Engineer: Which surface of copper resistance protein C does this nanobody cover?

Target: MNSNMSKRFIATALLMAGLAINQQAQAHAHLESASPANQSMVETSPKQLILSFSEGVEPAFSGVELKDGGSKTIATGEATVDPADKKKMIIPLSTPLAQGKYEVDWHAVAEDGHKTKGSYEFNVK

Starting binder: EVQLVESGGGLVQPGGSLRLSCAASGRTDSIDDMAWYRQAPGKGRELVAGITRGGSTKYADSVKGRFTISRDNAKNTLYLQMNSLRPEDTAVYYCVALAAPAGLSEPEDGPFVIYWGQGTLVTVSS

A model of the two together, with the target as the first chain:
């Protein structure tokens, strides 16, 4: 009788350990939204880009490259992460953007080390 | 299997300078980007400066013009030159590295590992 109880406890512990390991499984930071939004038209130059990810990102290893319609890289401020929400990456724009189409090429490293990248675009009237 | 060891911290008067070093060892060929973070007493860690393997740099606004990050990939050493130090720069400074896993070709979005050093204390006080 006692051997069956011990087998049940051992199996339960292994399942809980397996569940804990699976809960720690790798995650990727995906871009969920942005400001300006993908494929949007804004009336005036934004003062910053905000990229909202599905996971927290490391500011040391994450960032964007902003390009105009001729694929010329536009200087930006340094990427930071909102201290209240590590899923939000903030890119200051100290110089107003001219009228035109802009491409944002982003890369992100999640806190667990997973690296992702993507792009989106917006327009300034 | 990357080890990071910081050195060069100490006590310095306001307006002074310090140079921090971070020696990387182990599987150093897997190291991609590196950075310095700092943590003041009672506060969270914050990014100070970052540098890519290719040498592109970034800086926190609070240190721009005063701090210079650099790396020597042949010596696997990261540096932080800190000039015009202020009391607000008092913190433990951490070396941080982003590295690919051992023995695998890096996939485009593969699993990297973030390594942290033990930290070196910088105190700026008159």
């Amino acid at each position: 009788m006692n051997s069956n109880m011990s087998k049940r406890f051992i199996a339960t512990a292994l399942l809980m350990a397996g569940l804990a390991i699976n809960q720690q499984a790798q995650a990727h930071a995906h871009l969920e939204s942005a400001s300006p939004a993908n494929q949007s038209m804004v009336e005036t130059s934004p003062k910053q880009l905000i990229l909202s990810f599905s996971e927290g990102v490391e500011p040391a290893f994450s960032g964007v490259e902003l390009k105009d319609g001729g694929s010329k890289t536009i200087a930006t401020g340094e990427a930071t992460v909102d201290p209240a929400d590590k899923k939000k990456m903030i890119i200051p724009l100290s110089t107003p953007l001219a009228q035109g189409k802009y491409e944002v090429d982003w890369h992100a490293v999640a806190e667990d080390g997973h690296k992702t990248k993507g792009s989106y675009e917006f327009n300034v009237k | 299997e990357v080890q990071l060891v910081e050195s060069g911290g100490g006590l310095v008067q306001p307006g002074g300078s310090l140079r921090l070093s971070c020696a990387a060892s182990g599987r150093t060929d897997s190291i991609d980007d590196m950075a310095w973070y700092r943590q003041a007493p009672g506060k969270g860690r914050e990014l100070v400066a970052g540098i890519t393997r290719g040498g592109s740099t970034k800086y926190a606004d609070s240190v721009k013009g005063r701090f210079t990050i650099s790396r020597d990939n042949a010596k696997n050493t990261l540096y932080l030159q800190m000039n015009s130090l202020r009391p607000e720069d008092t913190a433990v400074y951490y070396c941080v590295a982003l590295a690919a896993p051992a023995g695998l070709s890096e996939p485009e979005d593969g699993p990297f590992v973030i390594y942290w050093g033990q930290g070196t204390l910088v105190t700026v006080s008159s």

Analyst: It covers the target's Glu58 to Ser62 loop, nearby Glu78, and the strands and turn from Val109 to Lys117. Numbering is sequential along each chain, without an antibody scheme. All structures and binding effects here are computed, not measured. Each mutant carries binder substitutions and is compared with the reference, the best design so far.

Engineer: Evaluate p.Lys58His+p.Phe112Thr: better binder, worse, or equivalent?

Analyst: Far worse, by prediction. Lys58 in CDR2 hydrogen-bonds to the target's backbone at Pro59, Ala60 and Ser62, while Phe112 in CDR3 lies against target Lys115. The mutant cannot be placed reliably, and neither substitution can be singled out.

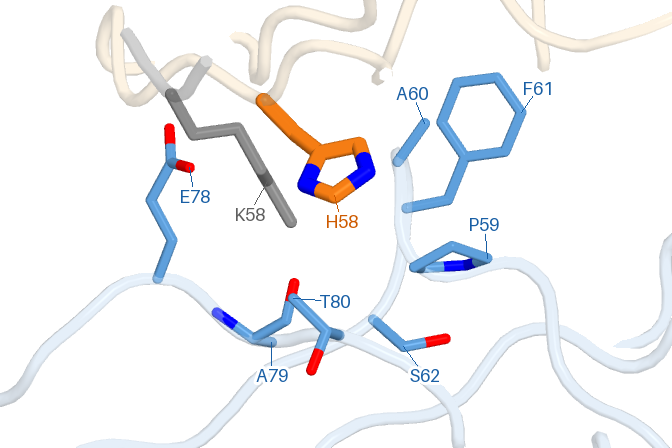
Binder p.Lys58His, old side chain gray and new orange, with target residues including Pro59, Ala60, Ser62 and Glu78 in blue. Only one of the repeated predictions is pictured each time, with dashes for its possible hydrogen bonds; the text follows the consensus of the predictions, so the two can differ.

Engineer: Is p.Ile114Tyr stronger or weaker than the reference?

Analyst: Weaker, as modelled. Ile114 in CDR3 nestles against target Glu58, Phe61 and Gly113. Tyrosine may be too bulky there, though its position is uncertain.

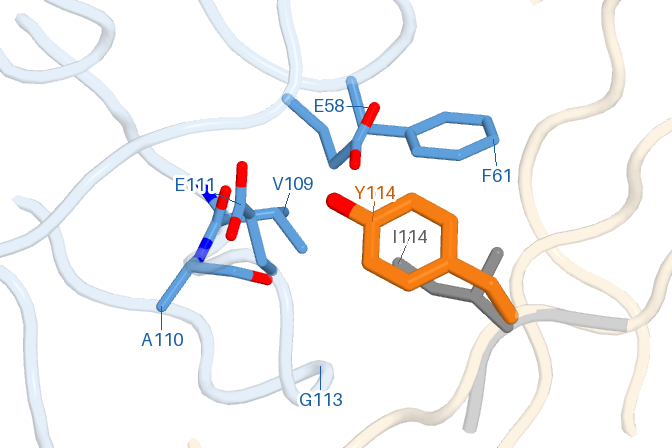
Binder p.Ile114Tyr, overlaid on the reference pose, near target Glu58, Phe61 and Gly113.

Engineer: Should I expect p.Tyr59Arg+p.Glu108Asp to boost binding?

Analyst: No, expect little change. Either residue at CDR2 position 59 only grazes target Glu78. In CDR3, the shorter Asp108 gives up a salt bridge to target Lys117 and just brushes Lys115, suggesting that bridge is dispensable.

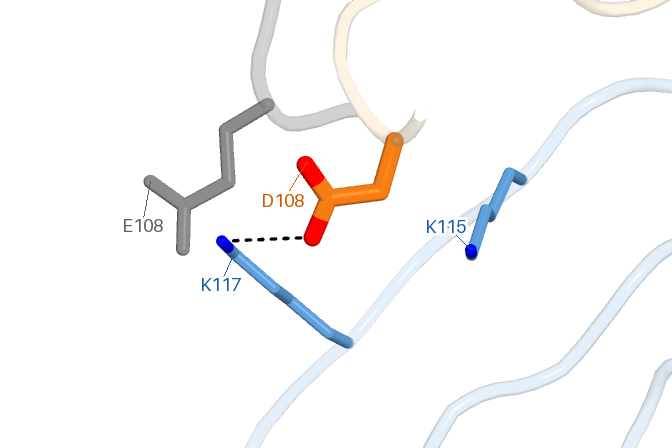
Binder p.Glu108Asp near target Lys115 and Lys117, with the old binder overlaid on the new pose.

Engineer: How does p.Lys58Ile+p.Tyr59Arg alter the interaction?

Analyst: The predicted interaction is greatly diminished, with no dependable binding geometry. Isoleucine cannot donate lysine's hydrogen bonds to the target loop. Since the previous mutant tolerates Arg59, Ile58 is the likelier cause.

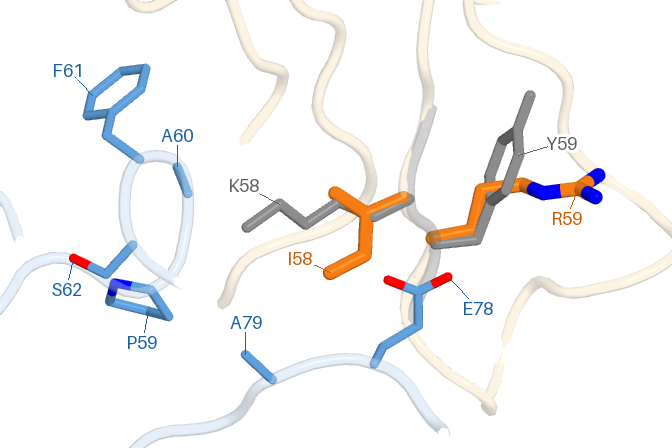
Binder p.Lys58Ile+p.Tyr59Arg, overlaid on the reference pose, near target Pro59, Ser62 and Glu78.

Engineer: Is p.Asp33Trp+p.Glu108Trp good or bad news?

Analyst: Bad news: computed binding suffers greatly. Asp33 in CDR1 touches target Phe61, and Glu108 pairs with target Lys117. Large indole rings might crowd either site, but no trustworthy arrangement emerges to show which.

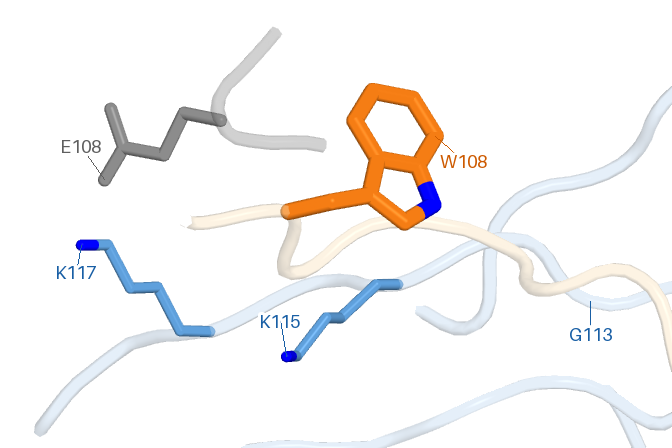
Binder p.Glu108Trp, overlaid on the reference pose, near target Gly113, Lys115 and Lys117.

Engineer: What's the verdict on p.Glu108Asp alone?

Analyst: Indifferent: no real predicted change. Aspartate keeps the negative charge and, this time, the salt bridge to target Lys117. Either acid seems to serve.

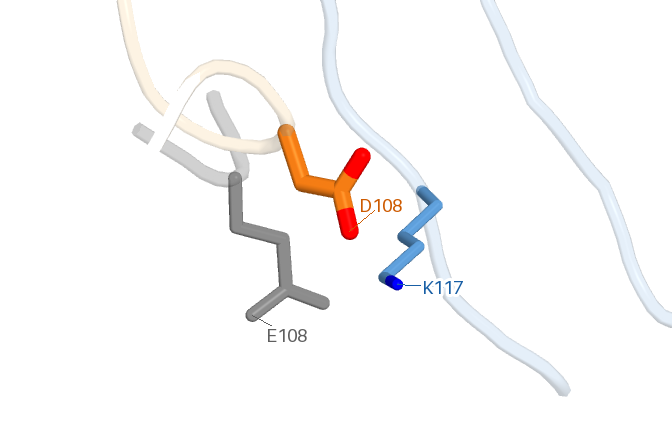
Binder p.Glu108Asp beside target Lys117.

Engineer: Evaluate p.Asp109Glu: better, worse, or equivalent?

Analyst: A better predicted binder, and the new reference. Asp109 in CDR3 scarcely reaches target Lys115, whereas Glu109 rests against target Thr116 and Lys117. Binder Gly110 gains a backbone-to-backbone hydrogen bond with Lys115, although Lys58 loses its bond to target Ala60. The longer side chain may help seat CDR3 along the target strand.

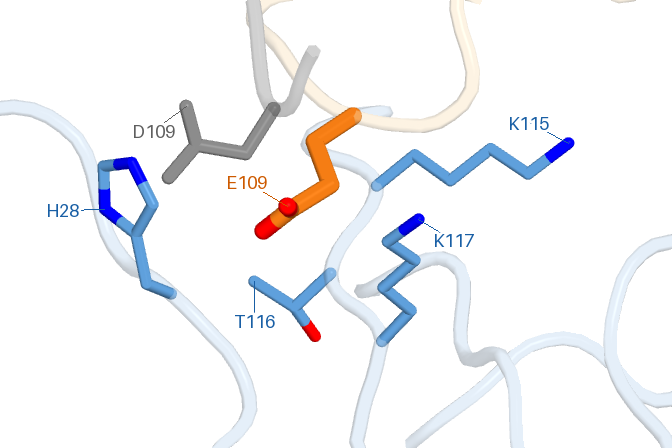
Binder p.Asp109Glu near target Lys115, Thr116 and Lys117.

Engineer: Which describes p.Pro107Asp, stronger or weaker?

Analyst: Weaker, in the prediction. Pro107 in CDR3 has no lasting target contact. Asp107 hydrogen-bonds through its backbone to target Lys117, but binder Glu108 loses its packing and salt bridge there. As that bridge seems dispensable earlier, losing proline's rigidity may also matter.

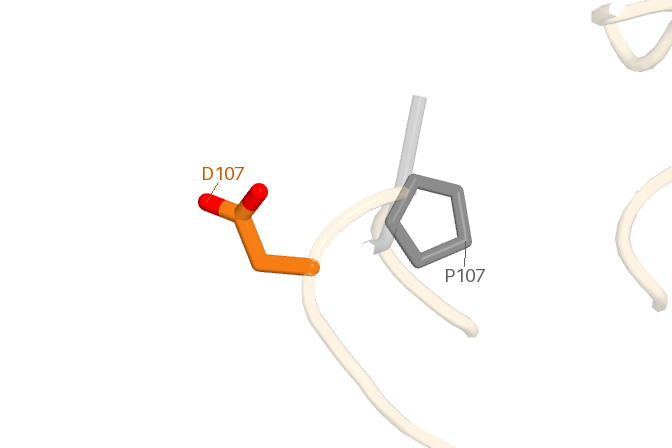
Binder p.Pro107Asp, with no target residue close enough to draw.

Engineer: Should I expect a boost from p.Phe112Leu?

Analyst: No, expect a steep decline. Phe112 pairs its backbone with target Gly113 and leans on Lys115. The mutant's placement is unresolved, but leucine remains hydrophobic, so the flat ring itself probably matters, perhaps as a surface for lysine's carbon chain.

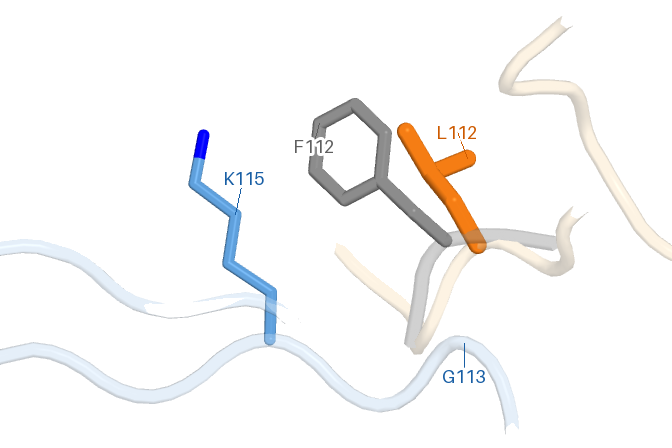
Binder p.Phe112Leu beside target Gly113 and Lys115.

Engineer: State how p.Val96Ile+p.Ile114Tyr alters the interaction.

Analyst: The modelled interaction is greatly diminished. CDR3 position 96 still touches target Phe61. Tyr114 keeps isoleucine's contacts with target Phe61, Val109 and Gly113, adding Glu58 and a hydrogen bond to Ala110's backbone, while binder Leu47 loses target Pro59. Despite the added contacts, the extra bulk may unsettle the fit.

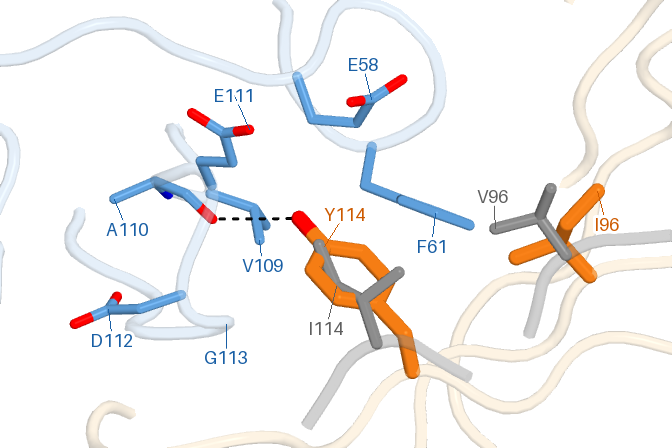
Binder p.Val96Ile+p.Ile114Tyr near target Glu58, Phe61, Val109, Ala110 and Gly113.

Engineer: Is p.Lys58Thr+p.Tyr59Asp good or bad news?

Analyst: Bad: predicted binding falls sharply, leaving the complex ill defined. Threonine probably cannot reach the target backbone at Pro59 and Ser62, and Asp59 may repel target Glu78.

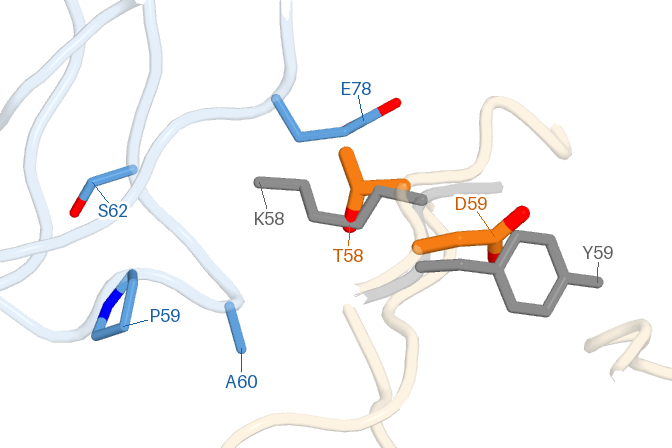
Binder p.Lys58Thr+p.Tyr59Asp near target Pro59, Ala60, Ser62 and Glu78.

Engineer: What's the verdict on p.Val96Lys+p.Leu98Ile?

Analyst: Unfavorable: much weaker computed binding. Both original CDR3 residues contact target Phe61, and Leu98 also meets target Val109. Burying a charge there is probably costly, and altered branching could contribute, but there is no reliable geometry to consult.

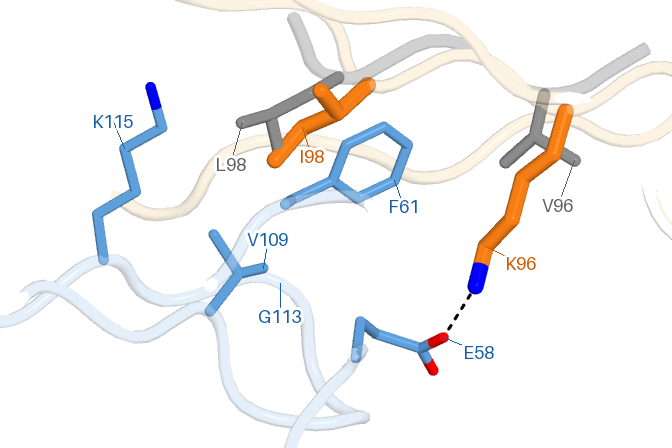
Binder p.Val96Lys+p.Leu98Ile near target Glu58, Phe61 and Val109.

Engineer: Evaluate p.Lys58Met+p.Tyr59Asn: better, worse, or equivalent?

Analyst: Far worse as modelled, with uncertain placement. Methionine approaches lysine's length but lacks the amine that bonds to the target loop. Tyr59 only skims target Glu78, though its replacement could contribute.

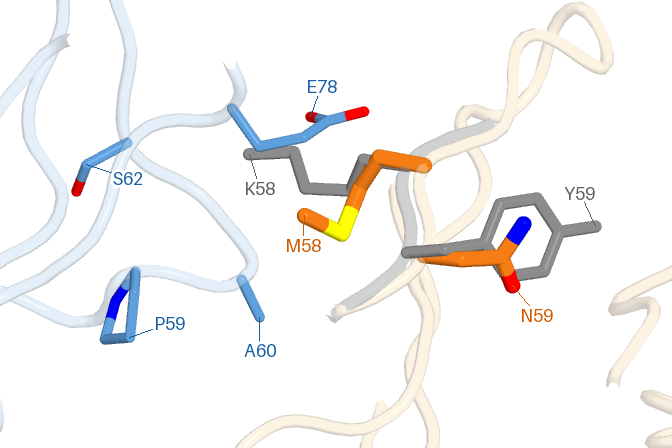
Binder p.Lys58Met+p.Tyr59Asn, overlaid on the reference pose, near target Pro59, Ser62 and Glu78.

Engineer: Is p.Lys58Asn alone stronger or weaker?

Analyst: Much weaker by prediction, with no settled arrangement. This isolates position 58, where polarity alone seems insufficient. Lysine's reach and charge probably suit the target's backbone carbonyls and nearby Glu78.

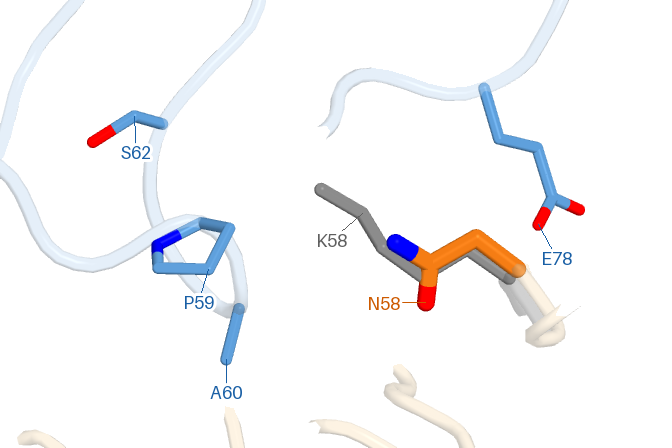
Binder p.Lys58Asn near target Pro59, Ala60, Ser62 and Glu78.

Engineer: Should I expect p.Ala102Pro+p.Pro107Asp to boost binding?

Analyst: Yes, a boost is predicted, and this becomes the reference. CDR3 position 102 has no persistent target contact before or after. Asp107 again bonds to target Lys117 as Glu108 lets go. Now, however, binder Glu106's backbone also hydrogen-bonds to target Lys115, and Glu109 to Lys117's backbone. Since Asp107 alone fares worse, Pro102 makes the difference in this pairing, perhaps by shaping the loop.

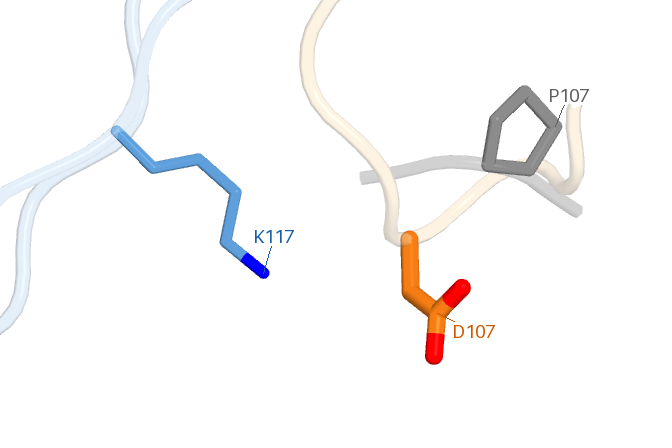
Binder p.Pro107Asp beside target Lys117.

Engineer: How does p.Asp32Val+p.Tyr59Arg alter the interaction?

Analyst: The computed interaction is enhanced, so both carry forward. In CDR1, Val32 drops aspartate's faint contact with target Lys115. Arg59 keeps the backbone hydrogen bond to target Glu78 that Tyr59 now makes in the reference, and binder Ala35 loses target Phe61. These contacts don't explain the gain.

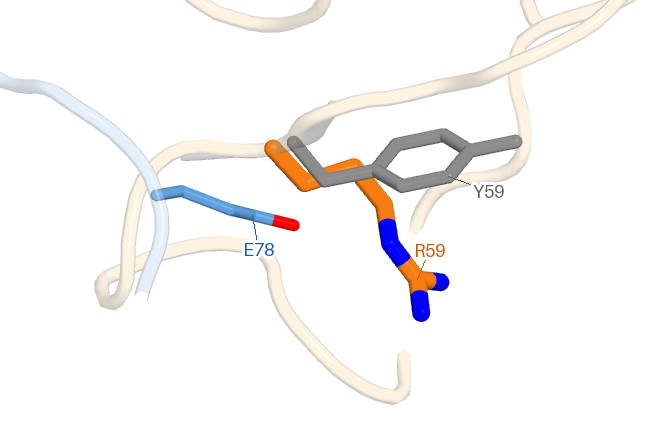
Binder p.Tyr59Arg beside target Glu78.

Engineer: Is p.Arg59Tyr+p.Leu98Tyr good or bad news?

Analyst: Bad: predicted binding suffers greatly. Position 59 still bonds to target Glu78, and position 98 still meets target Phe61 and Val109, so the contacts offer no explanation. Earlier references accommodate Tyr59, which makes the larger, more polar Tyr98 the main suspect.

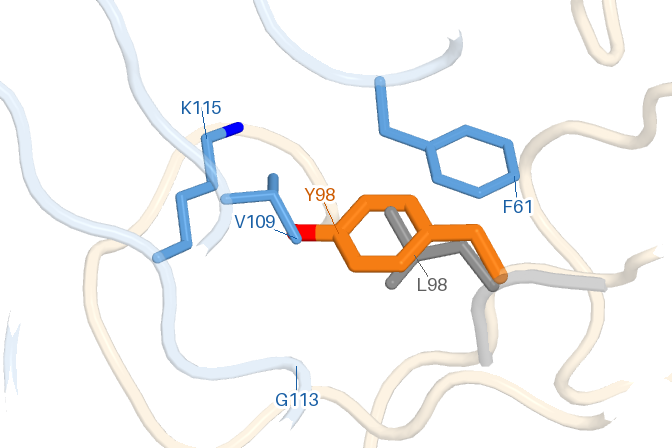
Binder p.Leu98Tyr near target Phe61, Val109, Gly113 and Lys115.

Engineer: Which design ranks highest overall?

Analyst: The one carrying p.Asp32Val+p.Tyr59Arg+p.Ala102Pro+p.Pro107Asp+p.Asp109Glu. It is predicted to bind far better than the start, with a confidently modelled interface.

Final binder: EVQLVESGGGLVQPGGSLRLSCAASGRTDSIVDMAWYRQAPGKGRELVAGITRGGSTKRADSVKGRFTISRDNAKNTLYLQMNSLRPEDTAVYYCVALAAPPGLSEDEEGPFVIYWGQGTLVTVSS

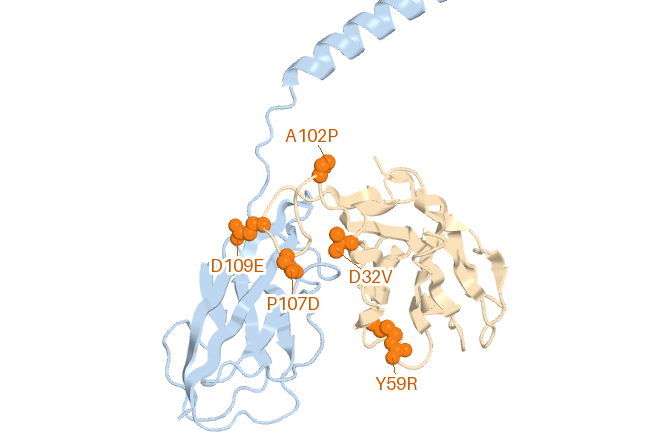
The whole final complex, target pale blue and binder pale orange, with side chains that differ from the start as orange spheres.

Engineer: What does this target want from a binder?

Analyst: The predictions favor compact hydrophobic side chains, Val96, Leu98 and Ile114, around target Phe61, and a long, positive Lys58 reaching the backbone of the same loop. Framework Tyr37 and Leu47 also contact that loop, though neither is varied.

Along target Gly113 to Lys117, they favor a CDR3 that pairs backbone to backbone, with aromatic Phe112, the longer acid Glu109, and Pro102 together with Asp107. Binder position 108 accepts either acid, and Val32 with Arg59 is favored as a pair.

They argue against replacing Lys58, removing the ring at 112, introducing Asp107 alone, or adding bulk or charge around target Phe61, even when that adds contacts.